# Designing a minibinder against a Nocardia HicA toxin

The target, a HicA family toxin of a type II toxin-antitoxin system from Nocardia: MITEQPVRVVLRTLTTAGWSFKRNGKGSHEVWECPTGKHPVTVSTGHGAVSAGVVRTVNKAIAGCSCEQEE

The starting minibinder: SSSEEREEYRAVAIQLADSALAVAEGEMSREKAVSWLAFLAESYGFSKRKFRSAFRDGLEDYVEDPRDRRKARRAFREIARAVAEILGWSGEES

Computed backbone of the complex, before any changes:
């Protein structure tokens, strides 16, 4: 089901959902935000892959962002 | 499943820490942070205790600078109070 994914794939998932890079976070993290800027998600990008657990948080953030779903 | 759950928890904990620090630095409004973190707490079924523990875990993992930690804790205190009101936690503590 959910498996670890290459960082580029996870970031593409965010981009496809309309999210955009906002800023660097601490360490090797990046902060991305939903289309209206209301909802951030913080993703570790310092490795070549993103763990399945982190992928799940990204998917849940996208699904929970009402700025896309109500349209 | 248990490994995946730990990774997911850690990611949520880091999000709590980052958002609190962002509020402290003026990069995110407190109102937006309260709304989003309440959603996350509800989505993951956090109790009041678990919400506070997750923030602490995320802060220790994500933020090294003591000055940043202090700012984030200060902001989180106000955020957590508002989240508790939204989710009804204060009415369930006796």
């Amino acid at each position: 089901m959910i498996t670890e994914q290459p960082v580029r794939v996870v970031l593409r998932t965010l981009t496809t959902a309309g999210w955009s890079f906002k800023r660097n976070g601490k360490g090797s993290h990046e902060v991305w935000e939903c289309p209206t800027g209301k909802h951030p998600v913080t993703v570790s990008t310092g490795h070549g892959a993103v763990s399945a657990g982190v992928v799940r948080t990204v998917n849940k953030a996208i699904a929970g962002c009402s700025c896309e779903q109500e349209e | 499943s248990s490994s995946e759950e730990r990774e997911e928890y850690r990611a949520v904990a880091i999000q709590l820490a980052d958002s609190a620090l962002a509020v402290a630095e003026g990069e995110m409004s407190r109102e937006k942070a309260v709304s989003w973190l309440a959603f996350l707490a509800e989505s993951y079924g956090f109790s009041k205790r678990k919400f506070r523990s997750a923030f602490r875990d995320g802060l220790e993992d994500y933020v090294e600078d003591p000055r940043d930690r202090r700012k984030a804790r200060r902001a989180f205190r106000e955020i957590a109070r508002a989240v508790a009101e939204i989710l009804g936690w204060s009415g369930e503590e006796s």

The site combines a target helix (A52 to G64), strands bearing R23, K26, H29 and P40 to T42, and a loop containing K38. At the start, binder helix 1 runs across the target's helix and strands, and helix 2 sets W36 against target H39, P40 and A61. Binder Y62, in helix 3, and D68, in helix 4, meet target K26.

Every structure and every verdict on binding here is computed, not measured.

## Mutant 1

Real talk, is E7D/L21I/V63N/D68N bad news for binding? Yes, predicted binding falls far below that of the starting design, our first running best. In helix 1, the shorter D7 loses E7's hydrogen bond to target S51, while I21 settles against target K26. In helix 4, neutral N68 gives up the salt bridge to that lysine. Loop position 63 makes no steady contact either way. The lost polar links are plausible causes, but we cannot single out one mutation.

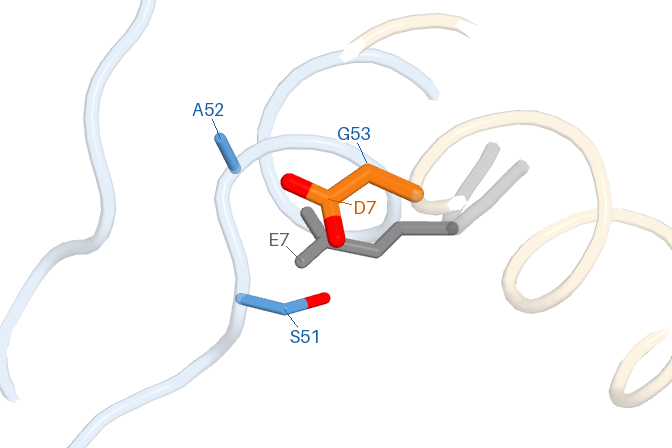
E7D near target S51, A52 and G53, with the old side chain gray, the new one orange and target residues blue. Here and below, any dashes link polar atoms that lie close in one sampled model; the text goes by what most predictions agree on, which may be fewer bonds.

## Mutant 2

Relative to the running best, would E85R be expected to raise or lower binding? Neither, most likely. This helix 4 position has no lasting contact with the target before or after, which probably explains why even a charge reversal goes unnoticed.

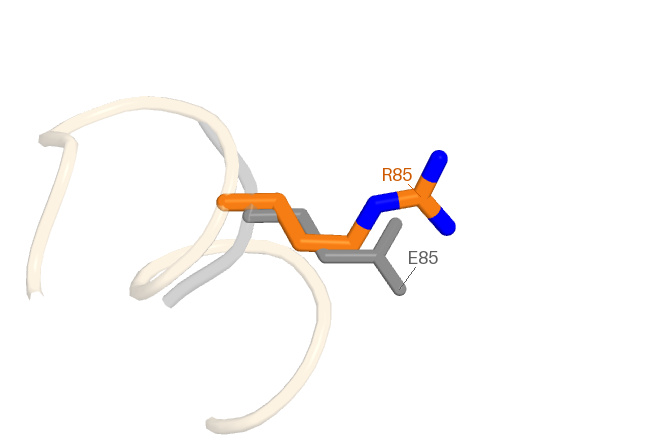
E85R, with no target residue close enough to draw.

## Mutant 3

Forgive the basic question, but what does F39H do to affinity? It leaves predicted affinity about the same. In helix 2, F39 rests on target G64, whereas the smaller, more polar histidine only grazes it. That contact seems to contribute little here, and we keep the starting design.

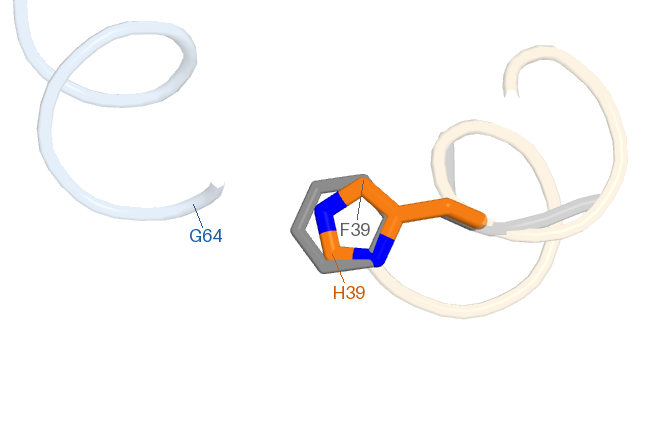
F39H beside target G64.

## Mutant 4

Is E8N/I14H/K32F/F39L bad news for binding? Yes, the prediction is far worse, and the mutant cannot be placed reliably on the target. In helix 1, E8 had paired with target R56 and K60, and I14 had leaned on target H29 and T42. In helix 2, K32 and F39 had touched target K38 and G64. Losing a charge and a hydrophobic contact together may be too much, but without a trustworthy structure that is a guess.

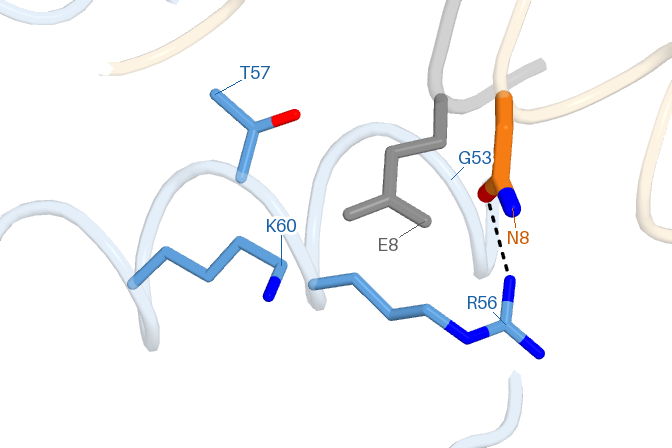
E8N with target G53, R56, T57 and K60.

## Mutant 5

Should we expect K32T to raise or lower binding? Raise it, most likely. Both lysine and threonine at this helix 2 position lie against target K38, so the contacts alone do not explain the gain. Perhaps removing a positive charge beside a target lysine relieves repulsion. K32T carries forward as the running best.

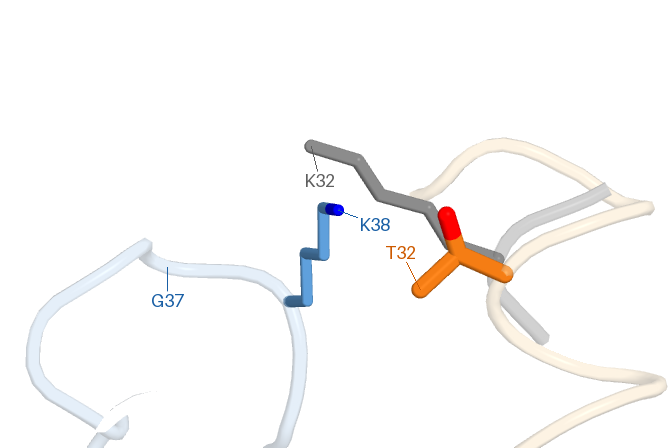
K32T beside target G37 and K38.

## Mutant 6

What does S35R do to affinity? It leaves it about where it was, by prediction. Although it sits next to binder W36 in helix 2, neither the serine nor the much longer arginine steadily engages the target. We keep serine.

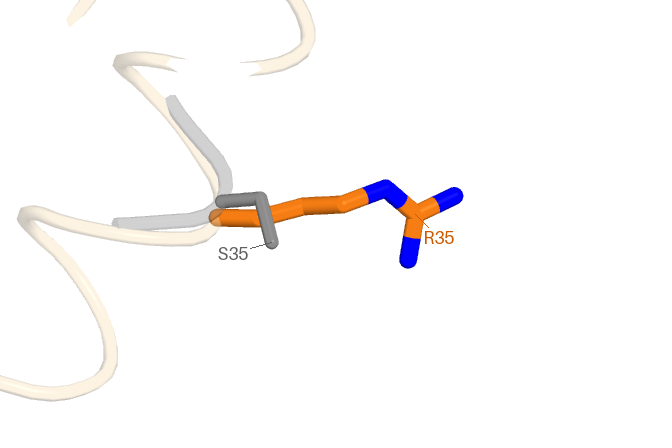
S35R, with no target residue within drawing range.

## Mutant 7

Does E31R spell trouble for binding? No, the computed news is neutral. Neither charge at this helix 2 position finds a steady partner on the target, so charge appears to matter little here. The running best stands.

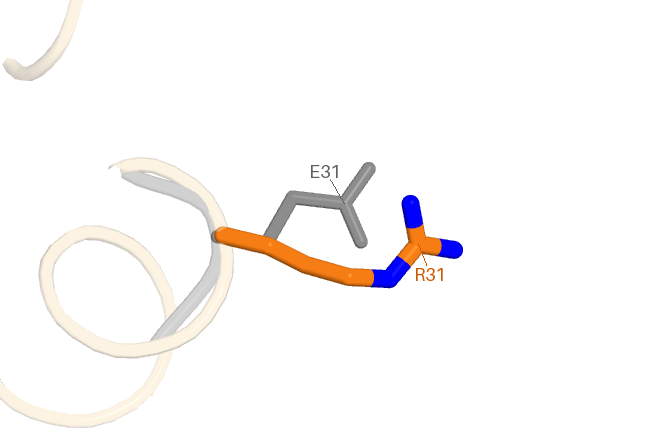
E31R, with no target residue near enough to show.

## Mutant 8

Would E8L/A11T/F39Q/Y62A be expected to strengthen or weaken binding? Weaken it greatly, and no dependable bound structure emerges. In helix 1, leucine cannot form E8's salt bridges, and threonine adds bulk where A11 met target V54 and T57. Glutamine replaces the helix 2 ring on target G64. Alanine removes the helix 3 tyrosine that lay across target G25, K26, H29 and T42. Any of these could contribute.

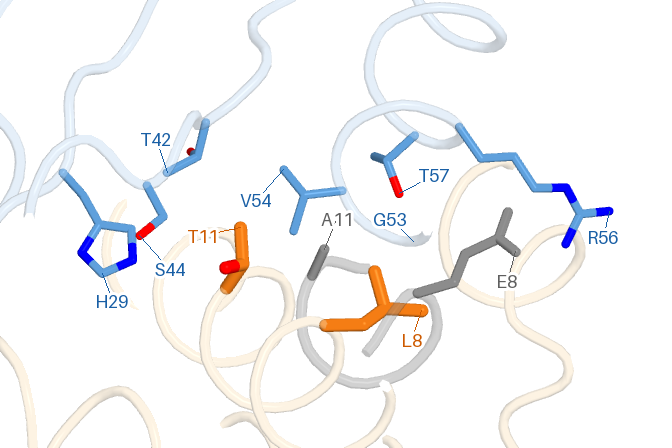
E8L and A11T with target H29, T42, S44, G53, V54, R56 and T57.

## Mutant 9

And what does Y62W do to affinity? It reduces predicted affinity. Tryptophan covers the same target strand residues and reaches V31 too, but loses tyrosine's hydrogen bond to the target K26 backbone. Elsewhere, binder E8 loses its bridge to target K60, and binder Q15 a hydrogen bond to target T42. The larger ring seems to gain surface at the expense of polar fit, so tyrosine stays.

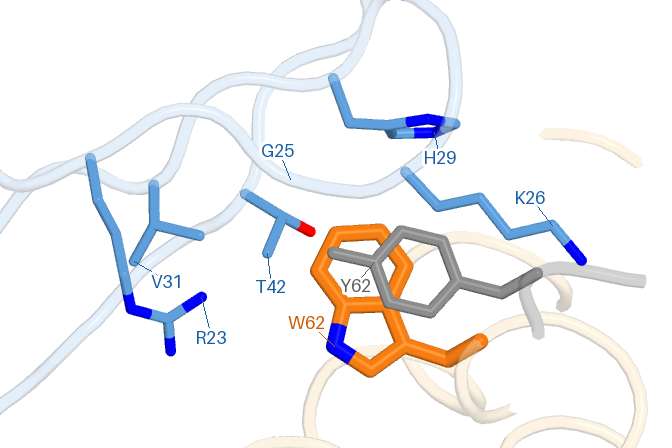
Y62W among target R23, G25, K26, H29, V31 and T42.

## Mutant 10

Frankly, is E8T bad news for binding? No, it is predicted to be about neutral. The salt bridges to target R56 and K60 go, but threonine hydrogen-bonds to R56, and binder S43 and Y44 pick up contacts with K60 and R56 respectively. These may compensate, suggesting that charge at position 8 is dispensable in this setting. We keep E8 for now.

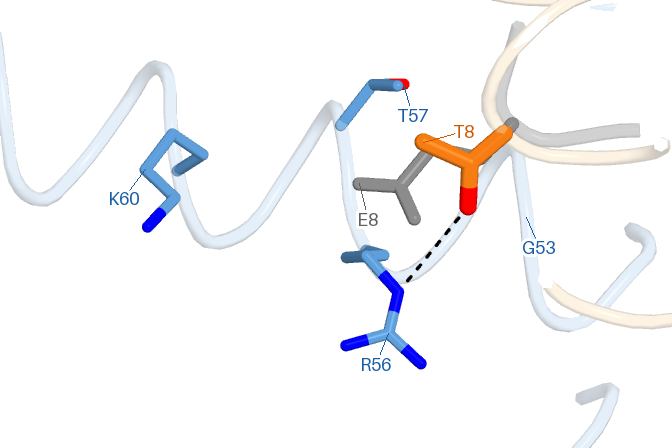
E8T with target G53, R56, T57 and K60.

## Mutant 11

Against the running best, should E7I raise or lower binding? Lower it, most likely. In the running best, E7 of helix 1 only brushes target S51 to V54. Isoleucine sits more firmly on S51 and G53, while binder Y62 loses touch with target T42. A branched hydrophobic group may suit this fairly polar spot poorly, though the contacts give no clear explanation.

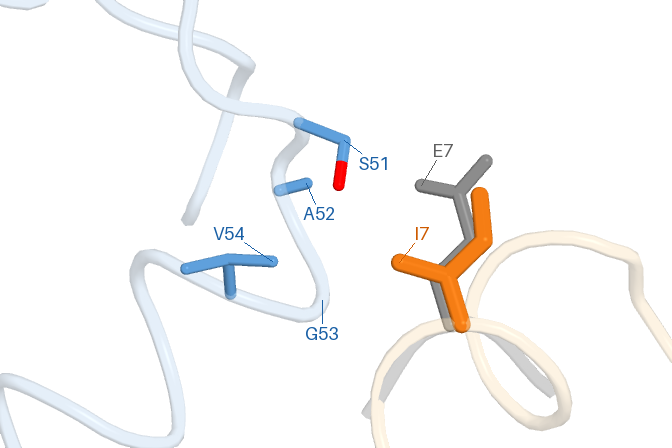
E7I beside target S51, A52, G53 and V54.

## Mutant 12

What does E4Q/E8D/Q15N/Y44F do to affinity? It raises predicted affinity. In helix 1, Q4 gives up a salt bridge to target R56 but still rests against it. D8 keeps its bridge to R56 and drops the one to target K60, while binder E7 gains a bridge to R56. The shorter N15 leaves target P40 and V41 but retains the hydrogen bond to the target T42 backbone.

In helix 2, Y44 had touched only target K60, whereas F44 lies against R56, T57 and K60. Shorter side chains and a ring without its hydroxyl may let the binder seat better, though this mutant cannot apportion credit. All four mutations join K32T in the running best.

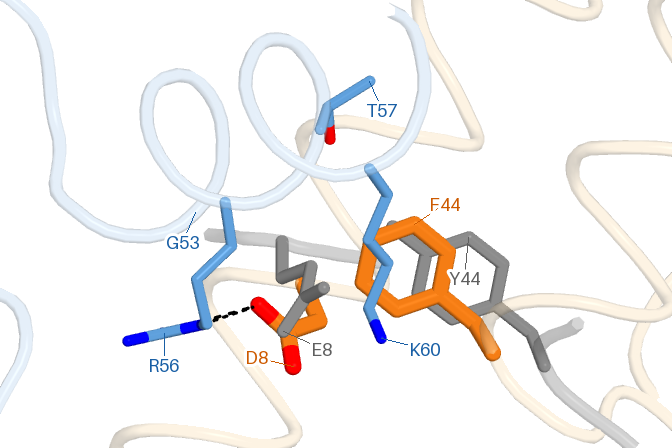
E8D and Y44F with target G53, R56, T57 and K60.

## Mutant 13

Is Q4D/A11R/N15T/D18E bad news for binding? Yes, predicted binding suffers badly, and the binder's placement is uncertain. All four lie in helix 1, where the old residues met target R56, G53 and V54, T42, and R23, respectively. A long, charged arginine in alanine's snug place is a natural suspect, but the other changes could also matter.

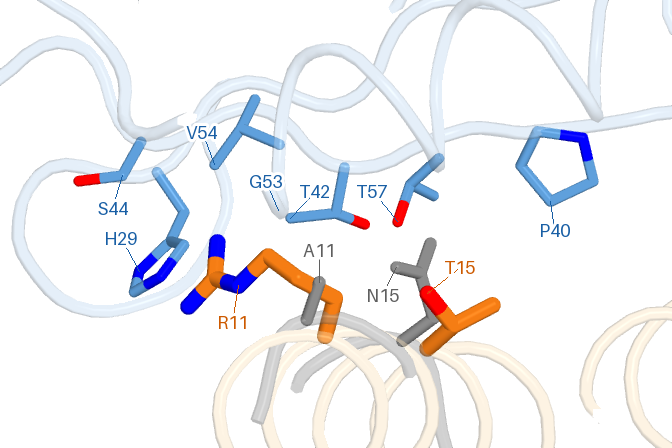
A11R and N15T with target H29, P40, T42, S44, G53, V54 and T57.

## Mutant 14

Would you expect L21A/E27Y/S43D/Y62R to raise or lower binding? Lower it sharply, says the prediction, and the binder docks differently. In helix 1, position 21 loses its faint touch on target K26. Loop residue Y27 now meets target K38, and D43 in helix 2 bridges to target R56. R62 loses the tyrosine's contacts and puts positive charge near target R23. That exchange looks unfavorable, but it is not tested alone.

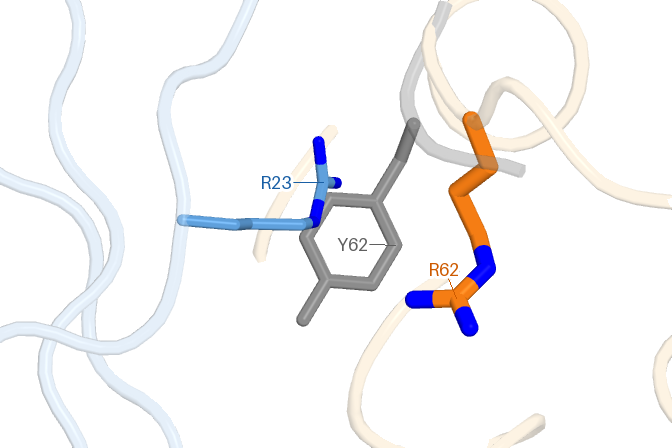
Y62R near target R23, with the old binder superimposed on the mutant's pose.

## Mutant 15

What does the reversion D8E do to affinity? It greatly reduces predicted affinity. Both acids form a salt bridge with target R56, but with glutamate, binder E7 loses its own bridge to R56, A11 leaves target G53, and T32 leaves target P40. The extra methylene apparently shifts how the binder sits. Since glutamate served in earlier designs, the preference for D8 probably depends on the mutations that accompanied it.

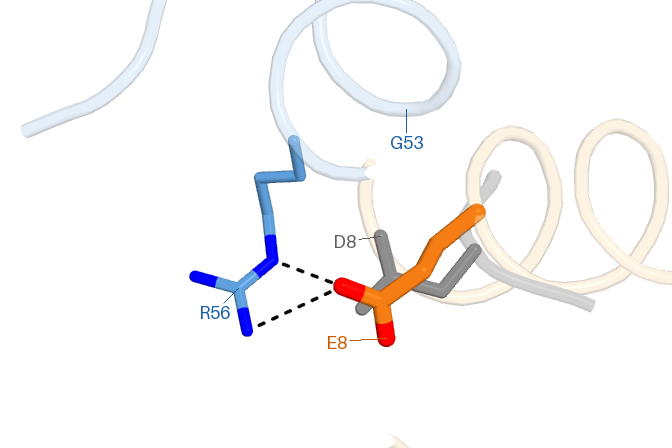
D8E beside target G53 and R56.

## Mutant 16

Does A11E spell trouble for binding? Yes, computed binding falls a long way. Glutamate still contacts target G53 and V54, but in helix 2, binder T32, W36 and F39 lose contact with target P40, V41 and A61 respectively. A larger, charged group against this nonpolar patch may wedge the surfaces apart. That would fit the poor showing of the mutants containing T11 or R11.

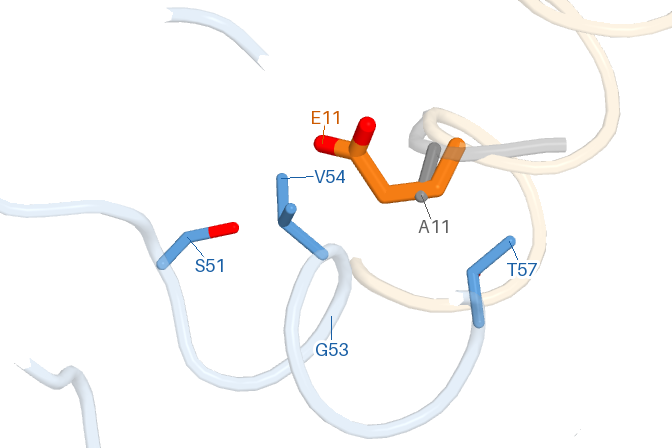
A11E with target S51, G53, V54 and T57.

## Mutant 17

Is D18K expected to raise or lower binding? Lower it steeply, with no reliable arrangement of the complex. In helix 1, D18 forms a salt bridge with target R23, and lysine would turn that attraction into repulsion. This is the likely cause, and unlike positions 31 and 85, this acid has a target partner to lose.

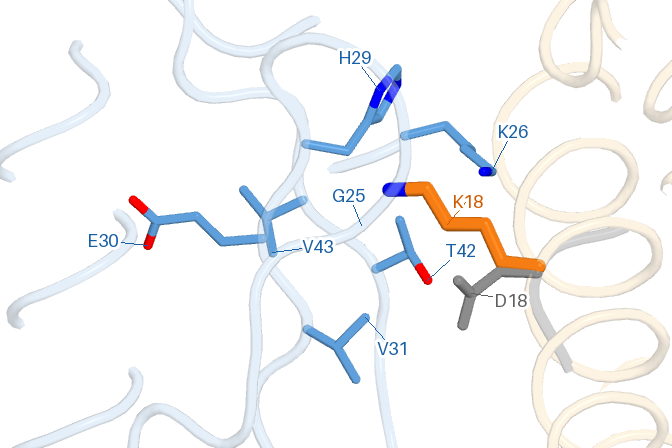
D18K superimposed on the earlier design's pose, with target G25, K26, H29, E30, V31, T42 and V43.

## Mutant 18

One more basic question: what does Q4E/S53R/D65E/I86R do to affinity? It leaves predicted affinity roughly unchanged. E4 stays against target R56 and adds a hydrogen bond through its own backbone. Binder positions 53 (helix 3), 65 (a loop) and 86 (helix 4) make no steady target contact in either form. Position 4 seems to accept acid or amide, and the running best stands.

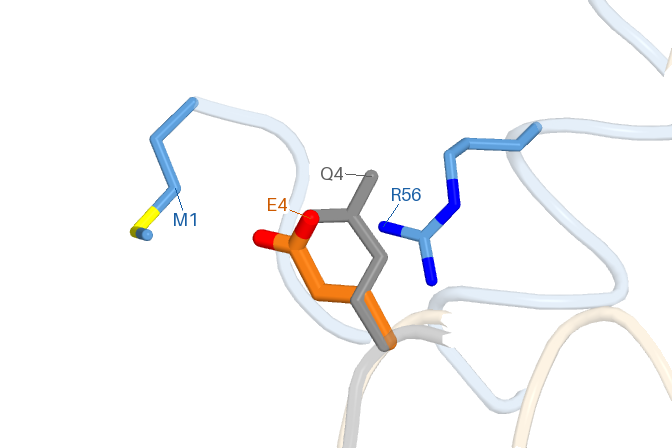
Q4E with target M1 and R56.

## Mutant 19

Real talk, is A22L bad news for binding? Yes, predicted binding suffers. In helix 1, alanine just skims target R23, whereas leucine reaches target P40. Binder E25 gains a bridge to R23, but T32, W36 and F39 lose the same contacts they lost with A11E. The added bulk may displace helix 2, so alanine stays.

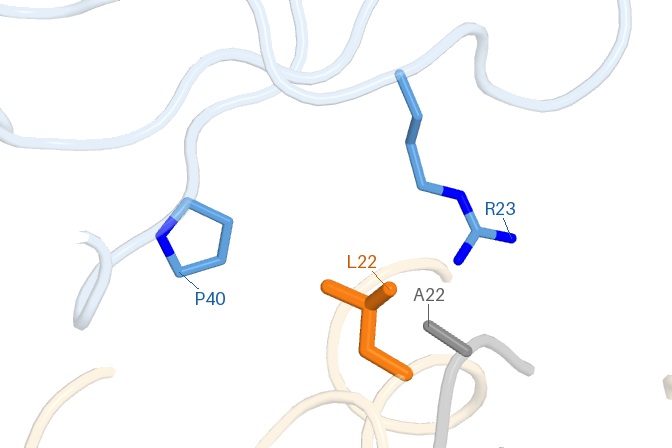
A22L with target R23 and P40.

## The resulting design

The overall best is mutant 12, carrying E4Q/E8D/Q15N/K32T/Y44F. It is predicted to bind better than the start, and its interface is modelled with confidence.

Its sequence: SSSQEREDYRAVAINLADSALAVAEGEMSRETAVSWLAFLAESFGFSKRKFRSAFRDGLEDYVEDPRDRRKARRAFREIARAVAEILGWSGEES

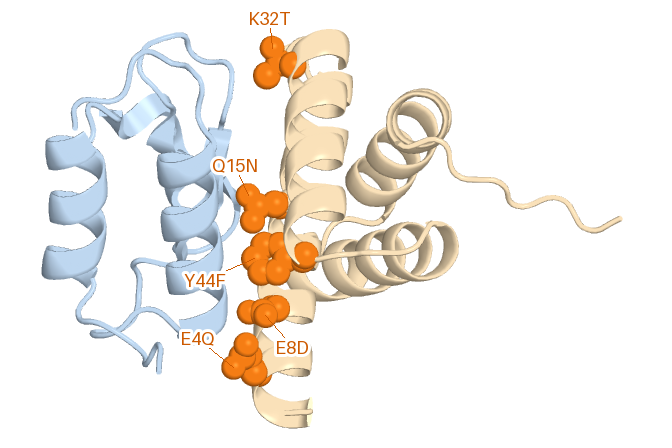
The whole final complex, with the target pale blue, the binder pale orange and side chains that differ from the start as orange spheres.

## What does this target want?

The predictions favor acids facing the target's basic residues: binder D18 at R23, and E7 and D8 at R56, with the shorter acid preferred at position 8 in the final design. Binder D68 pairs with target K26, though it is never changed alone. Neutral threonine beats lysine at position 32, beside target K38.

They also favor alanine at binder positions 11 and 22, and tyrosine at 62, which combines ring packing with a hydrogen bond to the target's backbone. Binder I14 and N15 hold target T42, M28 and W36 meet target P40, and F39 and F44 lie along the target helix. Support for most of these comes from modelled contacts rather than isolated mutations.

Avoid positive charge facing target R23, bulk at positions 11 and 22, isoleucine at 7 and tryptophan at 62. Expect little from positions that never reach the target, and remember that a side chain can gain contacts while predicted binding falls.